An arginine at the end of a helix, just ahead of a glycine-isoleucine-glycine loop, is the most distinctive residue of this site: charged, and bordered by nonpolar surface. The target is a DUF6471 domain-containing protein from Geobacteraceae, and the binder is an antibody Fv made of VH and VL.

Target sequence: MATDRSNKLTPEAEFNAKAKGILKAELALRGIGHQELADRLSSSGLETTKASVDCKLSRGSFGAGFFLQCLRVIGCEKIEINSIGKLEGV

Starting design, the first working design: VH: EVQLVESGGGVVQPGRSLRLSCAASGFDFDIYAMHWVRQAPGKGLEWVAVIVFDGSNKYYADSVKGRFTISRDNSKSTLYLQMNNLRAEDTAVYYCARDGWDGSSGSSPPNDAFQYWGQGTLVTVSS VL: QSVLTQPPSVSAAPGQKVTISCSGSSSNIGLMGVSWYQQLPGTAPKLLIYDNSPSSSGIPDRFSGSKSGTSATLGITGLQTGDEADYYCGTFDNSLRSWVFGGGTKLTVL

Predicted starting complex, target first:
């Protein structure tokens, strides 16, 4: 709870940043780049482009459906809930 | 020219610790994930650990979890492996390797494989 | 036994073609890209192939990769004595959440 006023985020913004961090970490672990992610999503029925994936991962405000589809197409079967309470590094 | 140079290997007794370093040059170190991969004498390759470009996430092979810590110092372009409670089965040449994944720009590199390797540093754990 | 299975050795004469197989599962090769590494005697591994093509412009076209289902194959044509080396396949395994390598194949050029 001890947050600096200069670093205060809304609850939604905090969790958007955490979802971004989780997805980027799972991509990094597997060595999956954004073009390959776009190709896998498109093959799974979510037609998209590398540019759209770049934008979503940069902003971190993607919906839960997109998040879950990404995890599925890269083979990620579970995530650690306890890590959700922290901001990921840049 | 991309170069990766490992150091810090040596002979140690079981239960002791060593810290390996990997000095990187010839590329923008701070935008790539980095790995340690080891090879026991006369044996095949075994992946050990990865650290993402900014150090925010680290992953380990089950054989080293809880004993090894991967880290990086981007200001020095150096990758580290702290190896605690060493065992005879940790005896190997340790390589650092660069991942093709570029997590900083959102641009995909051409490969998501271990594109560059150092020449390795030998760690021997024996009584 | 390695998670990825490779033959321990293969051999062929100079100028001939050889293939090296790599058998995996749906948790690795079935979902993830496969890379191939050459390790010349006394040296570090070198990335040859990612997916179906040489990893860089310095890799001769006579090296090729393919995969089907849960298996991958490295092909080498026009064998030269300098191709004698150990060859490893590698990929990510989603069950283990680890990068995995085959046990290696020693290529002898006779």
């Amino acid at each position: 709870m001890a947050t600096d006023r200069s670093n205060k985020l809304t609850p939604e913004a905090e969790f958007n940043a955490k979802a971004k961090g989780i997805l980027k970490a799972e991509l990094a672990l597997r060595g999956i780049g954004h073009q390959e992610l776009a190709d896998r999503l498109s093959s799974s029925g979510l037609e998209t482009t590398k540019a759209s994936v770049d934008c979503k991962l940069s902003r971190g405000s993607f919906g839960a459906g997109f998040f879950l589809q990404c995890l599925r197409v890269i083979g990620c079967e579970k995530i650690e809930i306890n890590s959700i309470g922290k901001l990921e590094g840049v | 020219e991309v170069q990766l140079v490992e150091s810090g290997g040596g002979v140690v007794q079981p239960g002791r610790s060593l810290r390996l370093s990997c000095a990187a040059s010839g590329f923008d170190f701070d935008i790539y994930a980095m790995h340690w991969v080891r090879q026991a004498p006369g044996k095949g390759l075994e992946w050990v650990a990865v650290i993402v470009f900014d150090g925010s996430n680290k992953y380990y092979a089950d054989s080293v979890k809880g004993r090894f810590t991967i880290s990086r110092d981007n200001s020095k372009s150096t990758l580290y492996l702290q190896m605690n409670n060493l065992r005879a089965e940790d005896t190997a040449v340790y390589y650092c390797a660069r991942d093709g994944w570029d997590g900083s720009s959102g641009s995909s590199p051409p490969n998501d494989a271990f594109q560059y390797w150092g020449q390795g540093t030998l760690v021997t754990v024996s009584s | 036994q390695s998670v990825l299975t490779q033959p321990p050795s293969v051999s062929a004469a100079p100028g001939q073609k050889v293939t090296i197989s790599c058998s995996g599962s749906s948790s690795n090769i079935g979902l993830m890209g496969v890379s191939w590494y050459q390790q010349l005697p006394g040296t570090a591994p070198k990335l040859l192939i990612y997916d179906n093509s040489p990893s860089s412009s310095g890799i001769p076209d006579r090296f090729s990769g393919s995969k089907s289902g849960t298996s991958a194959t490295l092909g080498i044509t026009g064998l030269q004595t300098g191709d004698e080396a150990d060859y490893y396949c590698g990929t990510f395994d989603n069950s283990l959440r680890s990068w995995v390598f085959g046990g290696g194949t020693k290529l002898t050029v006779l």

Residues are numbered sequentially along each chain shown, not by an antibody scheme. Every structure is modelled, and every effect on binding is judged in silico from how a model rates the interface; nothing here is measured.

The arginine is target Arg30. In the starting model VL Met32, Phe92 and Trp99 pack on it, and VL Asn94 hydrogen-bonds to it. VL Arg97 forms a salt bridge with target Glu26, though it also sits near Arg30, a like charge. VH covers the neighbouring nonpolar surface: Val52 lies on target Ala28, Asn57 on Ala25, Tyr59 on Leu29, and Trp101 across Leu27, Ala28, Gly31 and Ile32.

## Step 1: VH p.Gly106Glu with VL p.Arg97Asn

VH Gly106, in CDR-H3, lightly touches target His34 and Lys50. VL Arg97, in CDR-L3, holds the salt bridge with target Glu26. The two mutations replace a tiny residue with a charged one and a charged residue with a neutral one.

The modelled interface deteriorates greatly, and the working design is unchanged. The model settles on no reliable placement, so no new contacts can be read. Losing the charge partner of Glu26 may contribute, but the pair does not separate the two effects.

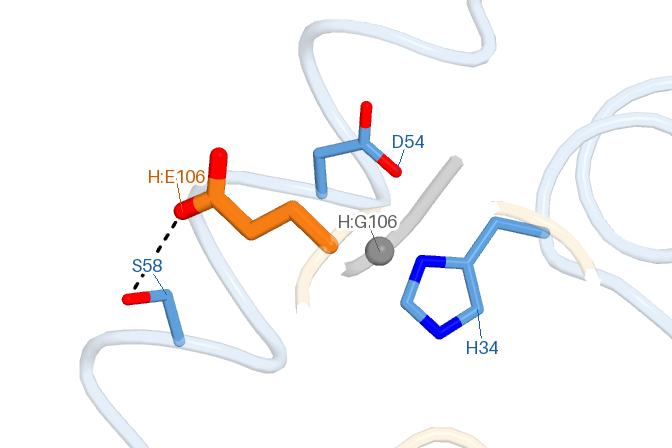
VH p.Gly106Glu near target His34, Asp54 and Ser58, with the old side chain in gray, the new one in orange and target residues in blue. Each close-up shows one of several predicted models, with close polar atoms joined by dashes; the text follows the consensus of the predictions, so the two can differ.

## Step 2: VL p.Leu31Lys with VL p.Arg97Ser

VL Leu31, in CDR-L1, makes a hydrogen bond to target Arg40 through its backbone. The second mutation again replaces VL Arg97, the partner of target Glu26, this time with a small polar serine.

Together the mutations are predicted to be severely damaging, and neither is kept. Once more there is no dependable pose from which to read contacts. Serine, like asparagine, cannot supply the positive charge facing Glu26, a possible cause that the accompanying lysine leaves unproven.

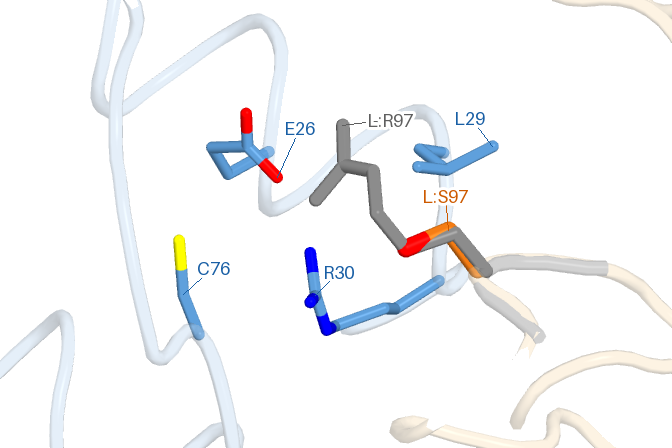
VL p.Arg97Ser, laid onto the earlier pose, near target Glu26, Leu29, Arg30 and Cys76.

## Step 3: VH p.Trp101Tyr with VH p.Asp112Asn

Both residues are in CDR-H3. Trp101 packs on target Leu27, Ala28, Gly31 and Ile32, and its side chain hydrogen-bonds to the backbone of Ile32. Asp112 lies close to target Glu36, which carries the same charge.

The modelled interface improves, and both mutations enter the working design. Tyr101 keeps the packing and extends it to Gly33, without the tryptophan's hydrogen bond. Asn112 forms a backbone-to-backbone hydrogen bond with Gly31. Removing a negative charge near Glu36 is a plausible benefit, though the two mutations are not tested apart.

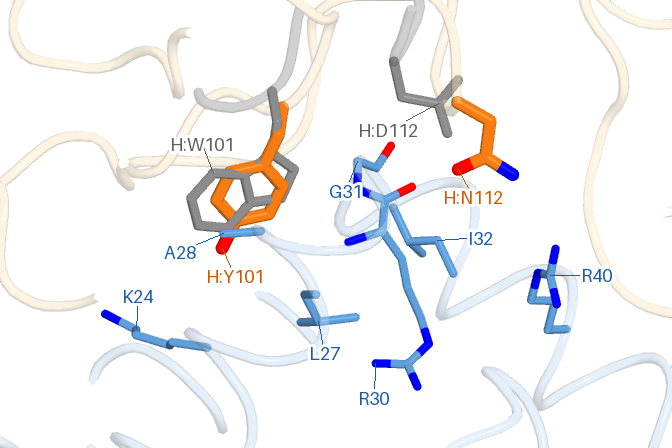
VH p.Trp101Tyr and p.Asp112Asn beside target Leu27, Ala28, Gly31 and Ile32.

## Step 4: VH p.Asn57Phe with VH p.Tyr101Ser

VH Asn57, in CDR-H2, packs on target Ala25. Tyr101 spans target Leu27, Ala28, Gly31, Ile32 and Gly33. One mutation enlarges a side chain; the other cuts one down.

The pair is predicted to be tolerated, with no clear change, and is not carried forward. Phe57 reaches both Ala25 and Leu29, while Ser101 has no lasting contact with the target. VH Val52 also loses Ala28, and VH Ser105 loses its backbone hydrogen bond to Lys50. The added nonpolar contact of phenylalanine may offset some of these losses.

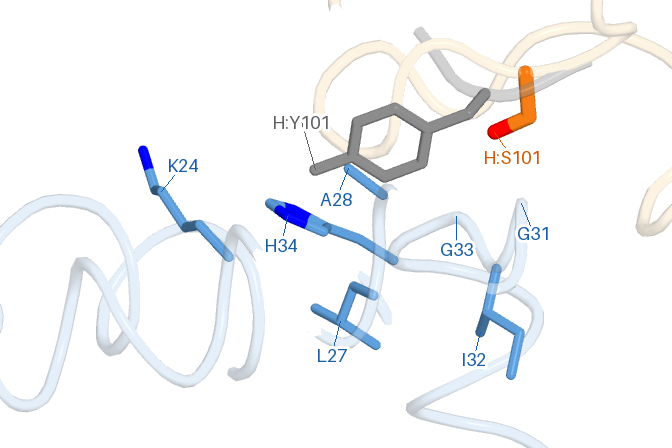
VH p.Tyr101Ser near target Leu27, Ala28, Gly31, Ile32 and Gly33.

## Step 5: VH p.Ala33Leu with VH p.Asp99Leu

VH Ala33, in CDR-H1, only grazes target Ala28. VH Asp99, in CDR-H3, makes slight contact with Ala28 and Gly31. Both become leucine.

The modelled interface stays about level, so the working design stands. Leu33 now packs on Ala28, but Leu99 touches the target as lightly as Asp99 did. Elsewhere in VH, Val52 loses Ala28, Asn57 loses Ala25, and Ser105 loses its backbone hydrogen bond to Lys50. The bulkier leucines may gain contact in one place at the expense of others.

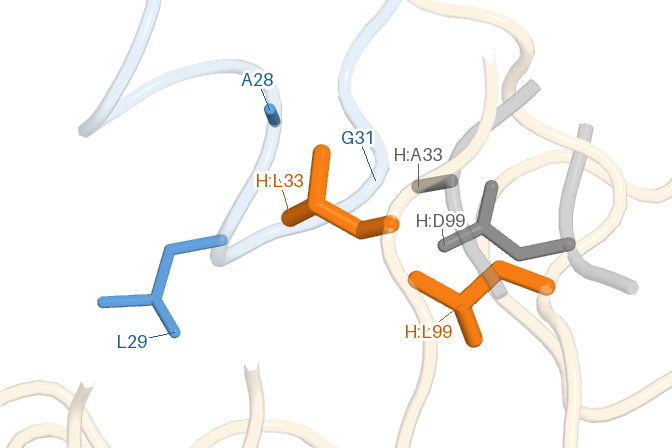
VH p.Ala33Leu and p.Asp99Leu near target Ala28, Leu29 and Gly31.

## Step 6: VH p.Tyr59His

VH Tyr59, in CDR-H2, packs its aromatic ring on target Leu29. Histidine is smaller and more polar. This mutation is made alone.

It is expected to hurt, and tyrosine stays. His59 still packs on Leu29, so the contacts themselves do not explain the loss. Its greater polarity may suit a leucine surface less well.

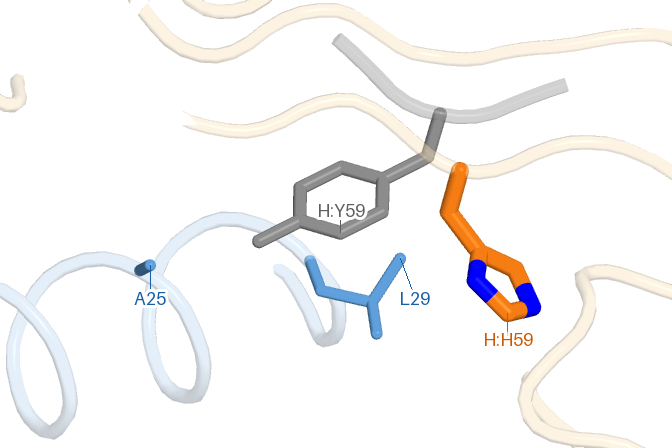
VH p.Tyr59His facing target Ala25 and Leu29.

## Step 7: VH p.Asp99Asn

VH Asp99 still has only light contact with target Ala28 and Gly31. Asparagine is nearly the same size but carries no charge, and nothing else changes.

The mutation is predicted to be advantageous, and Asn99 joins the working design. The light contacts are the same as before, so they do not account for the gain. Removing the negative charge is the likeliest reason, but only an inference.

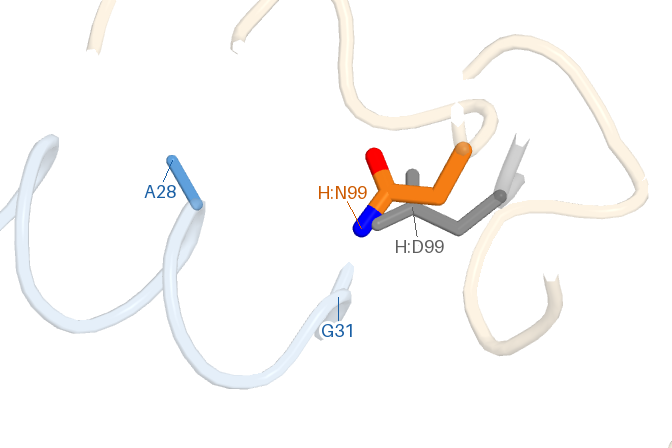
VH p.Asp99Asn near target Ala28 and Gly31.

## Step 8: VH p.Tyr59Phe with VH p.Asn111Gly

VH Tyr59 packs on target Leu29. VH Asn111, in CDR-H3, brushes target Gly31, Ile32 and Gly33. The first mutation removes a hydroxyl, the second a whole side chain.

Little changes in the prediction, and neither mutation is adopted. Phe59 packs on Ala25 as well as Leu29, whereas Gly111 only grazes Gly31. Phenylalanine keeps an aromatic, nonpolar surface against Leu29, which may be why the pair is tolerated.

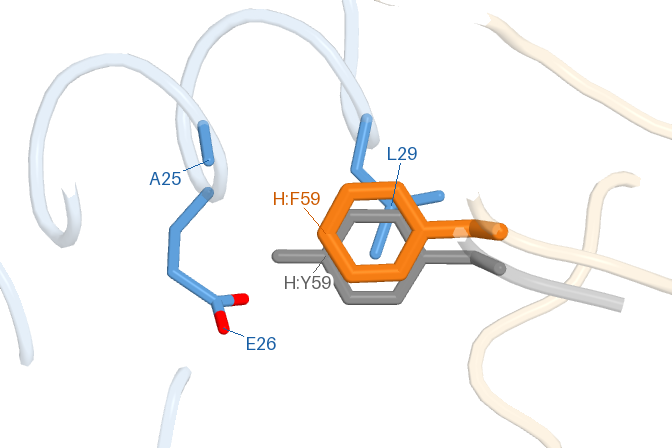
VH p.Tyr59Phe beside target Ala25, Glu26 and Leu29.

## Step 9: VL p.Phe92Ile

VL Phe92, in CDR-L3, packs on target Leu29 and Arg30. Isoleucine is also nonpolar but has no aromatic ring. It is the only mutation here.

The modelled interface deteriorates, and Phe92 is retained. Ile92 still packs on both residues, yet the whole pose shifts. VH Ala33 and Val50 gain packing on Ala28, and VH His35 gains it on Leu29, while VH Tyr101 loses Leu27, Ala28 and Ile32. The flat ring may help hold the original arrangement.

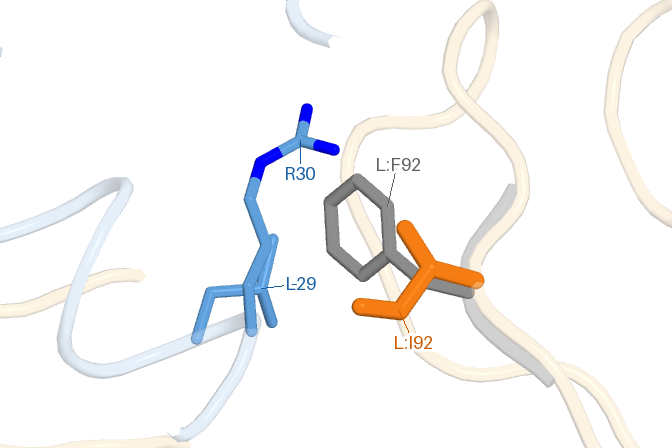
VL p.Phe92Ile near target Leu29 and Arg30, with the old binder laid onto the new pose.

## Step 10: VL p.Arg97Leu with VL p.Trp99Leu

VL Arg97 makes the salt bridge with target Glu26. VL Trp99, also in CDR-L3, packs on target Arg30, and its side chain hydrogen-bonds to the backbone of Leu29. Leucine replaces both.

This double mutation is predicted to be damaging and is set aside. Leu97 only skims Leu29 and Arg30, and Leu99 only skims Leu29. Leucine can provide neither the charge nor the side-chain hydrogen bond, a likely reason for the loss, though the shares of the two positions are unknown.

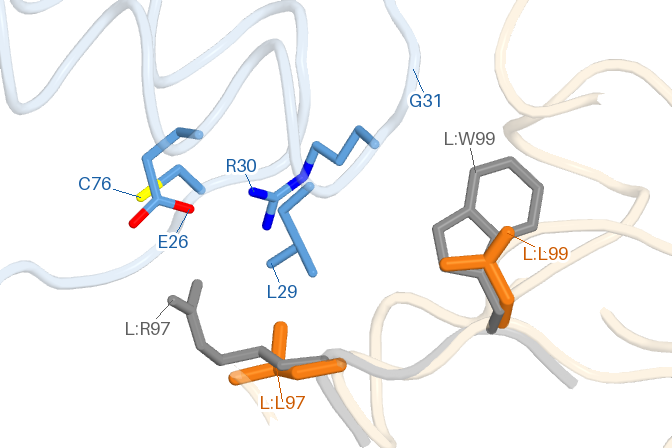
VL p.Arg97Leu and p.Trp99Leu near target Glu26, Leu29 and Arg30.

## Step 11: VH p.Asn57Leu with VH p.Tyr101His

VH Asn57 packs on target Ala25. In the current model VH Tyr101 packs on target Leu27, Ala28, Ile32 and Gly33. The mutations bring in a nonpolar leucine and a smaller, more polar ring.

The combination is expected to hurt, and the working design remains as it was. Leu57 keeps Ala25, but His101 finds no stable contact. The missing tyrosine packing may matter, yet Ser101 in step 4 lost it too, beside a different residue 57, without a clear penalty.

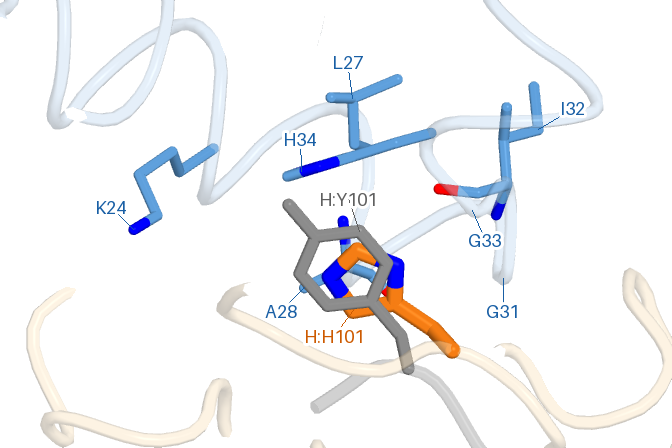
VH p.Tyr101His near target Leu27, Ala28, Ile32 and Gly33.

## Step 12: VH p.Asn99Phe with VH p.Tyr101Glu

VH Asn99 lightly touches target Ala28 and Gly31, next to the nonpolar surface covered by VH Tyr101. One mutation adds an aromatic ring, the other a negative charge.

The modelled interface worsens, and neither mutation is kept. Phe99 packs on Gly31, but Glu101 has no settled contact. The pose moves: VH Asn112 gains packing on Gly31, and VH Gly103 loses its backbone hydrogen bond to Lys24. A charged glutamate probably suits this nonpolar patch poorly, although Phe99 may share the blame.

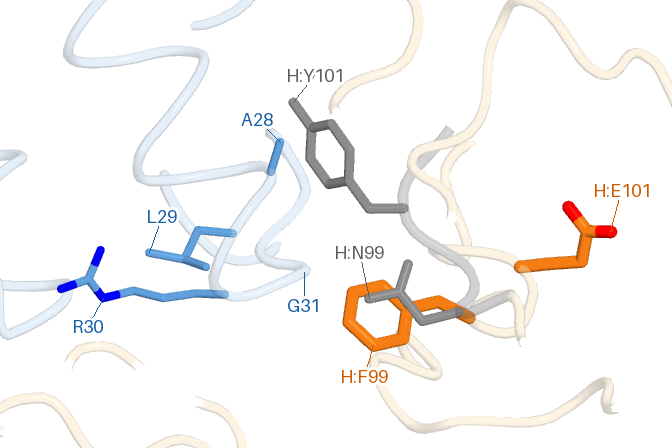
VH p.Asn99Phe and p.Tyr101Glu near target Ala28, Arg30 and Gly31, with the old binder laid onto the new pose.

## Step 13: VH p.Phe53Leu with VH p.Tyr59Leu

Both positions are in CDR-H2. Phe53 packs on target Lys24 and Ala28, and Tyr59 on Leu29. Both aromatic rings give way to leucine.

The prediction is essentially neutral, and the working design keeps its rings. Leu53 only grazes Ala28, while Leu59 still packs on Leu29. VH Val52 trades Ala25 for Leu29, VH Asn112 gains Gly31, and VL Phe92 loses Leu29. Leu59 remains nonpolar against Leu29, which may help the pair to be tolerated.

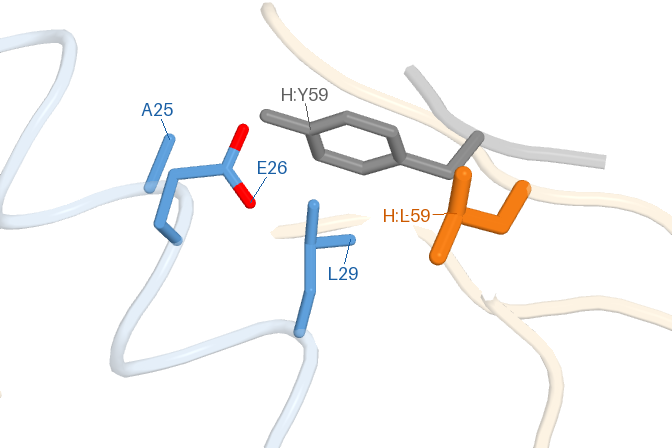
VH p.Tyr59Leu facing target Ala25, Glu26 and Leu29.

## Step 14: VH p.Tyr59Asp with VH p.Ser107Lys

VH Tyr59 packs on target Leu29, and VH Ser107, in CDR-H3, slightly touches target His34. Each mutation introduces a charge.

The pair is predicted to be damaging, and neither change is accepted. Asp59 scarcely meets Leu29, and Lys107 has no firm contact. VH Asn99 does gain a side-chain hydrogen bond to the backbone of Ala28, evidently without rescuing the design. A charged aspartate is likely a poor match for Leu29, but Lys107 is not ruled out.

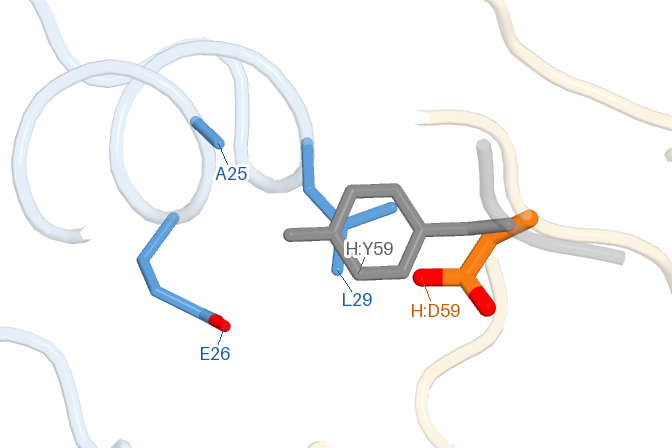
VH p.Tyr59Asp near target Ala25, Glu26 and Leu29.

## Step 15: VH p.Asn112Gly with VL p.Leu31Ser

VH Asn112 now lies lightly against target Arg30 and Gly31. VL Leu31 still hydrogen-bonds to target Arg40 through its backbone. Both mutations shorten a side chain.

The modelled interface improves, and both mutations are carried forward. Gly112 makes a backbone-to-backbone hydrogen bond with Gly31, and Ser31 retains the backbone bond to Arg40. The side chain of VL Asn94 gains a hydrogen bond to the backbone of Ile74. Glycine's small size may ease close approach to Gly31, but the gain cannot be assigned to either mutation.

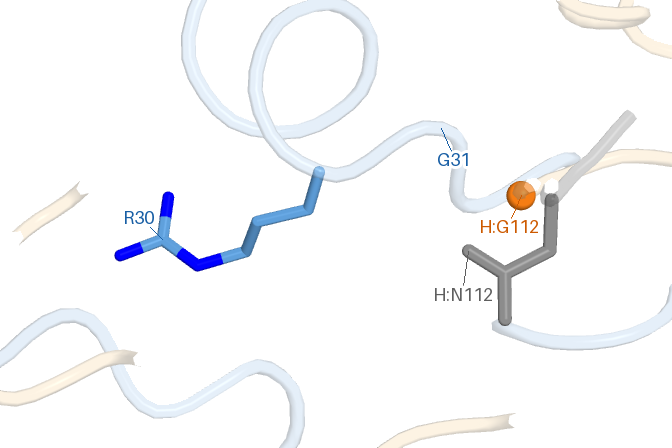
VH p.Asn112Gly beside target Arg30 and Gly31.

## Step 16: VH p.Gly112Asn with VL p.Tyr50Leu

VH Gly112 holds the backbone hydrogen bond with target Gly31. VL Tyr50, a framework residue, lightly touches target Glu36. The first mutation restores asparagine; the second replaces a polar ring with leucine.

The modelled interface deteriorates, so Gly112 and Tyr50 stay. Asn112 still forms the backbone bond with Gly31, while Leu50 has no steady contact. Losing a polar neighbour of Glu36 may contribute, but the restored asparagine is an equally open explanation.

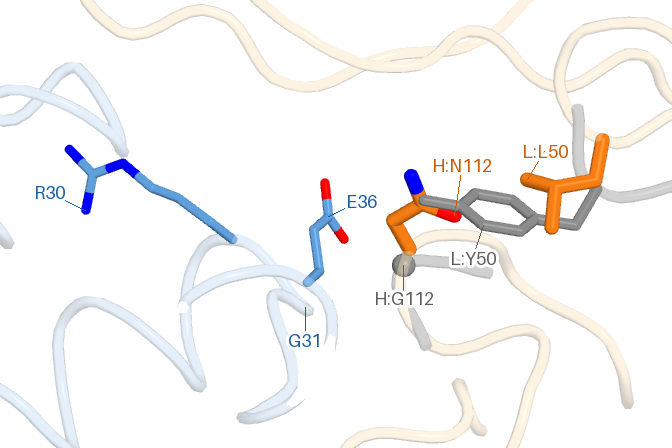
VH p.Gly112Asn and VL p.Tyr50Leu near target Arg30, Gly31 and Glu36.

## The final design

The best design overall is the one reached at step 15. Relative to the start it carries VH p.Asp99Asn, p.Trp101Tyr and p.Asp112Gly, and VL p.Leu31Ser. Its interface is modelled with confidence and predicted to be far better than the starting one.

Final design: VH: EVQLVESGGGVVQPGRSLRLSCAASGFDFDIYAMHWVRQAPGKGLEWVAVIVFDGSNKYYADSVKGRFTISRDNSKSTLYLQMNNLRAEDTAVYYCARNGYDGSSGSSPPNGAFQYWGQGTLVTVSS VL: QSVLTQPPSVSAAPGQKVTISCSGSSSNIGSMGVSWYQQLPGTAPKLLIYDNSPSSSGIPDRFSGSKSGTSATLGITGLQTGDEADYYCGTFDNSLRSWVFGGGTKLTVL

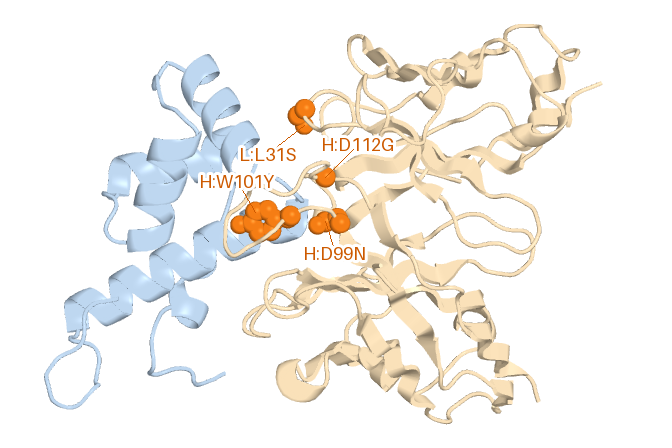
The whole final complex, with the target in pale blue, the binder in pale orange and the side chains that differ from the start as orange spheres.

## What this target wants from a binder

The predictions favor a nonpolar VH surface over the helix and its following loop. At VH 59, facing target Leu29, tyrosine is the safe choice: phenylalanine and leucine are tolerated in pairs, histidine alone hurts, and aspartate fares badly in company. At VH 101, tyrosine covers Leu27 through Gly33. Histidine and glutamate there accompany losses, whereas serine is tolerated alongside Phe57.

Around target Arg30, VL Phe92 should stay aromatic, since isoleucine alone hurts. VL Arg97 is best kept as the positive partner of Glu26: asparagine, serine and leucine all accompany losses, though never alone. VL Trp99 offers both packing and a hydrogen bond, but was replaced only together with Arg97.

In CDR-H3, neutral asparagine is favored over aspartate at VH 99, the clearest single gain. At VH 112, moving from aspartate to asparagine and then glycine accompanies improvement, always with another mutation. VL 31 bonds to Arg40 through its backbone, and serine preserves that bond. Above all, avoid placing charge against the Leu29 surface or the patch under VH 101, and avoid removing the charge that faces Glu26.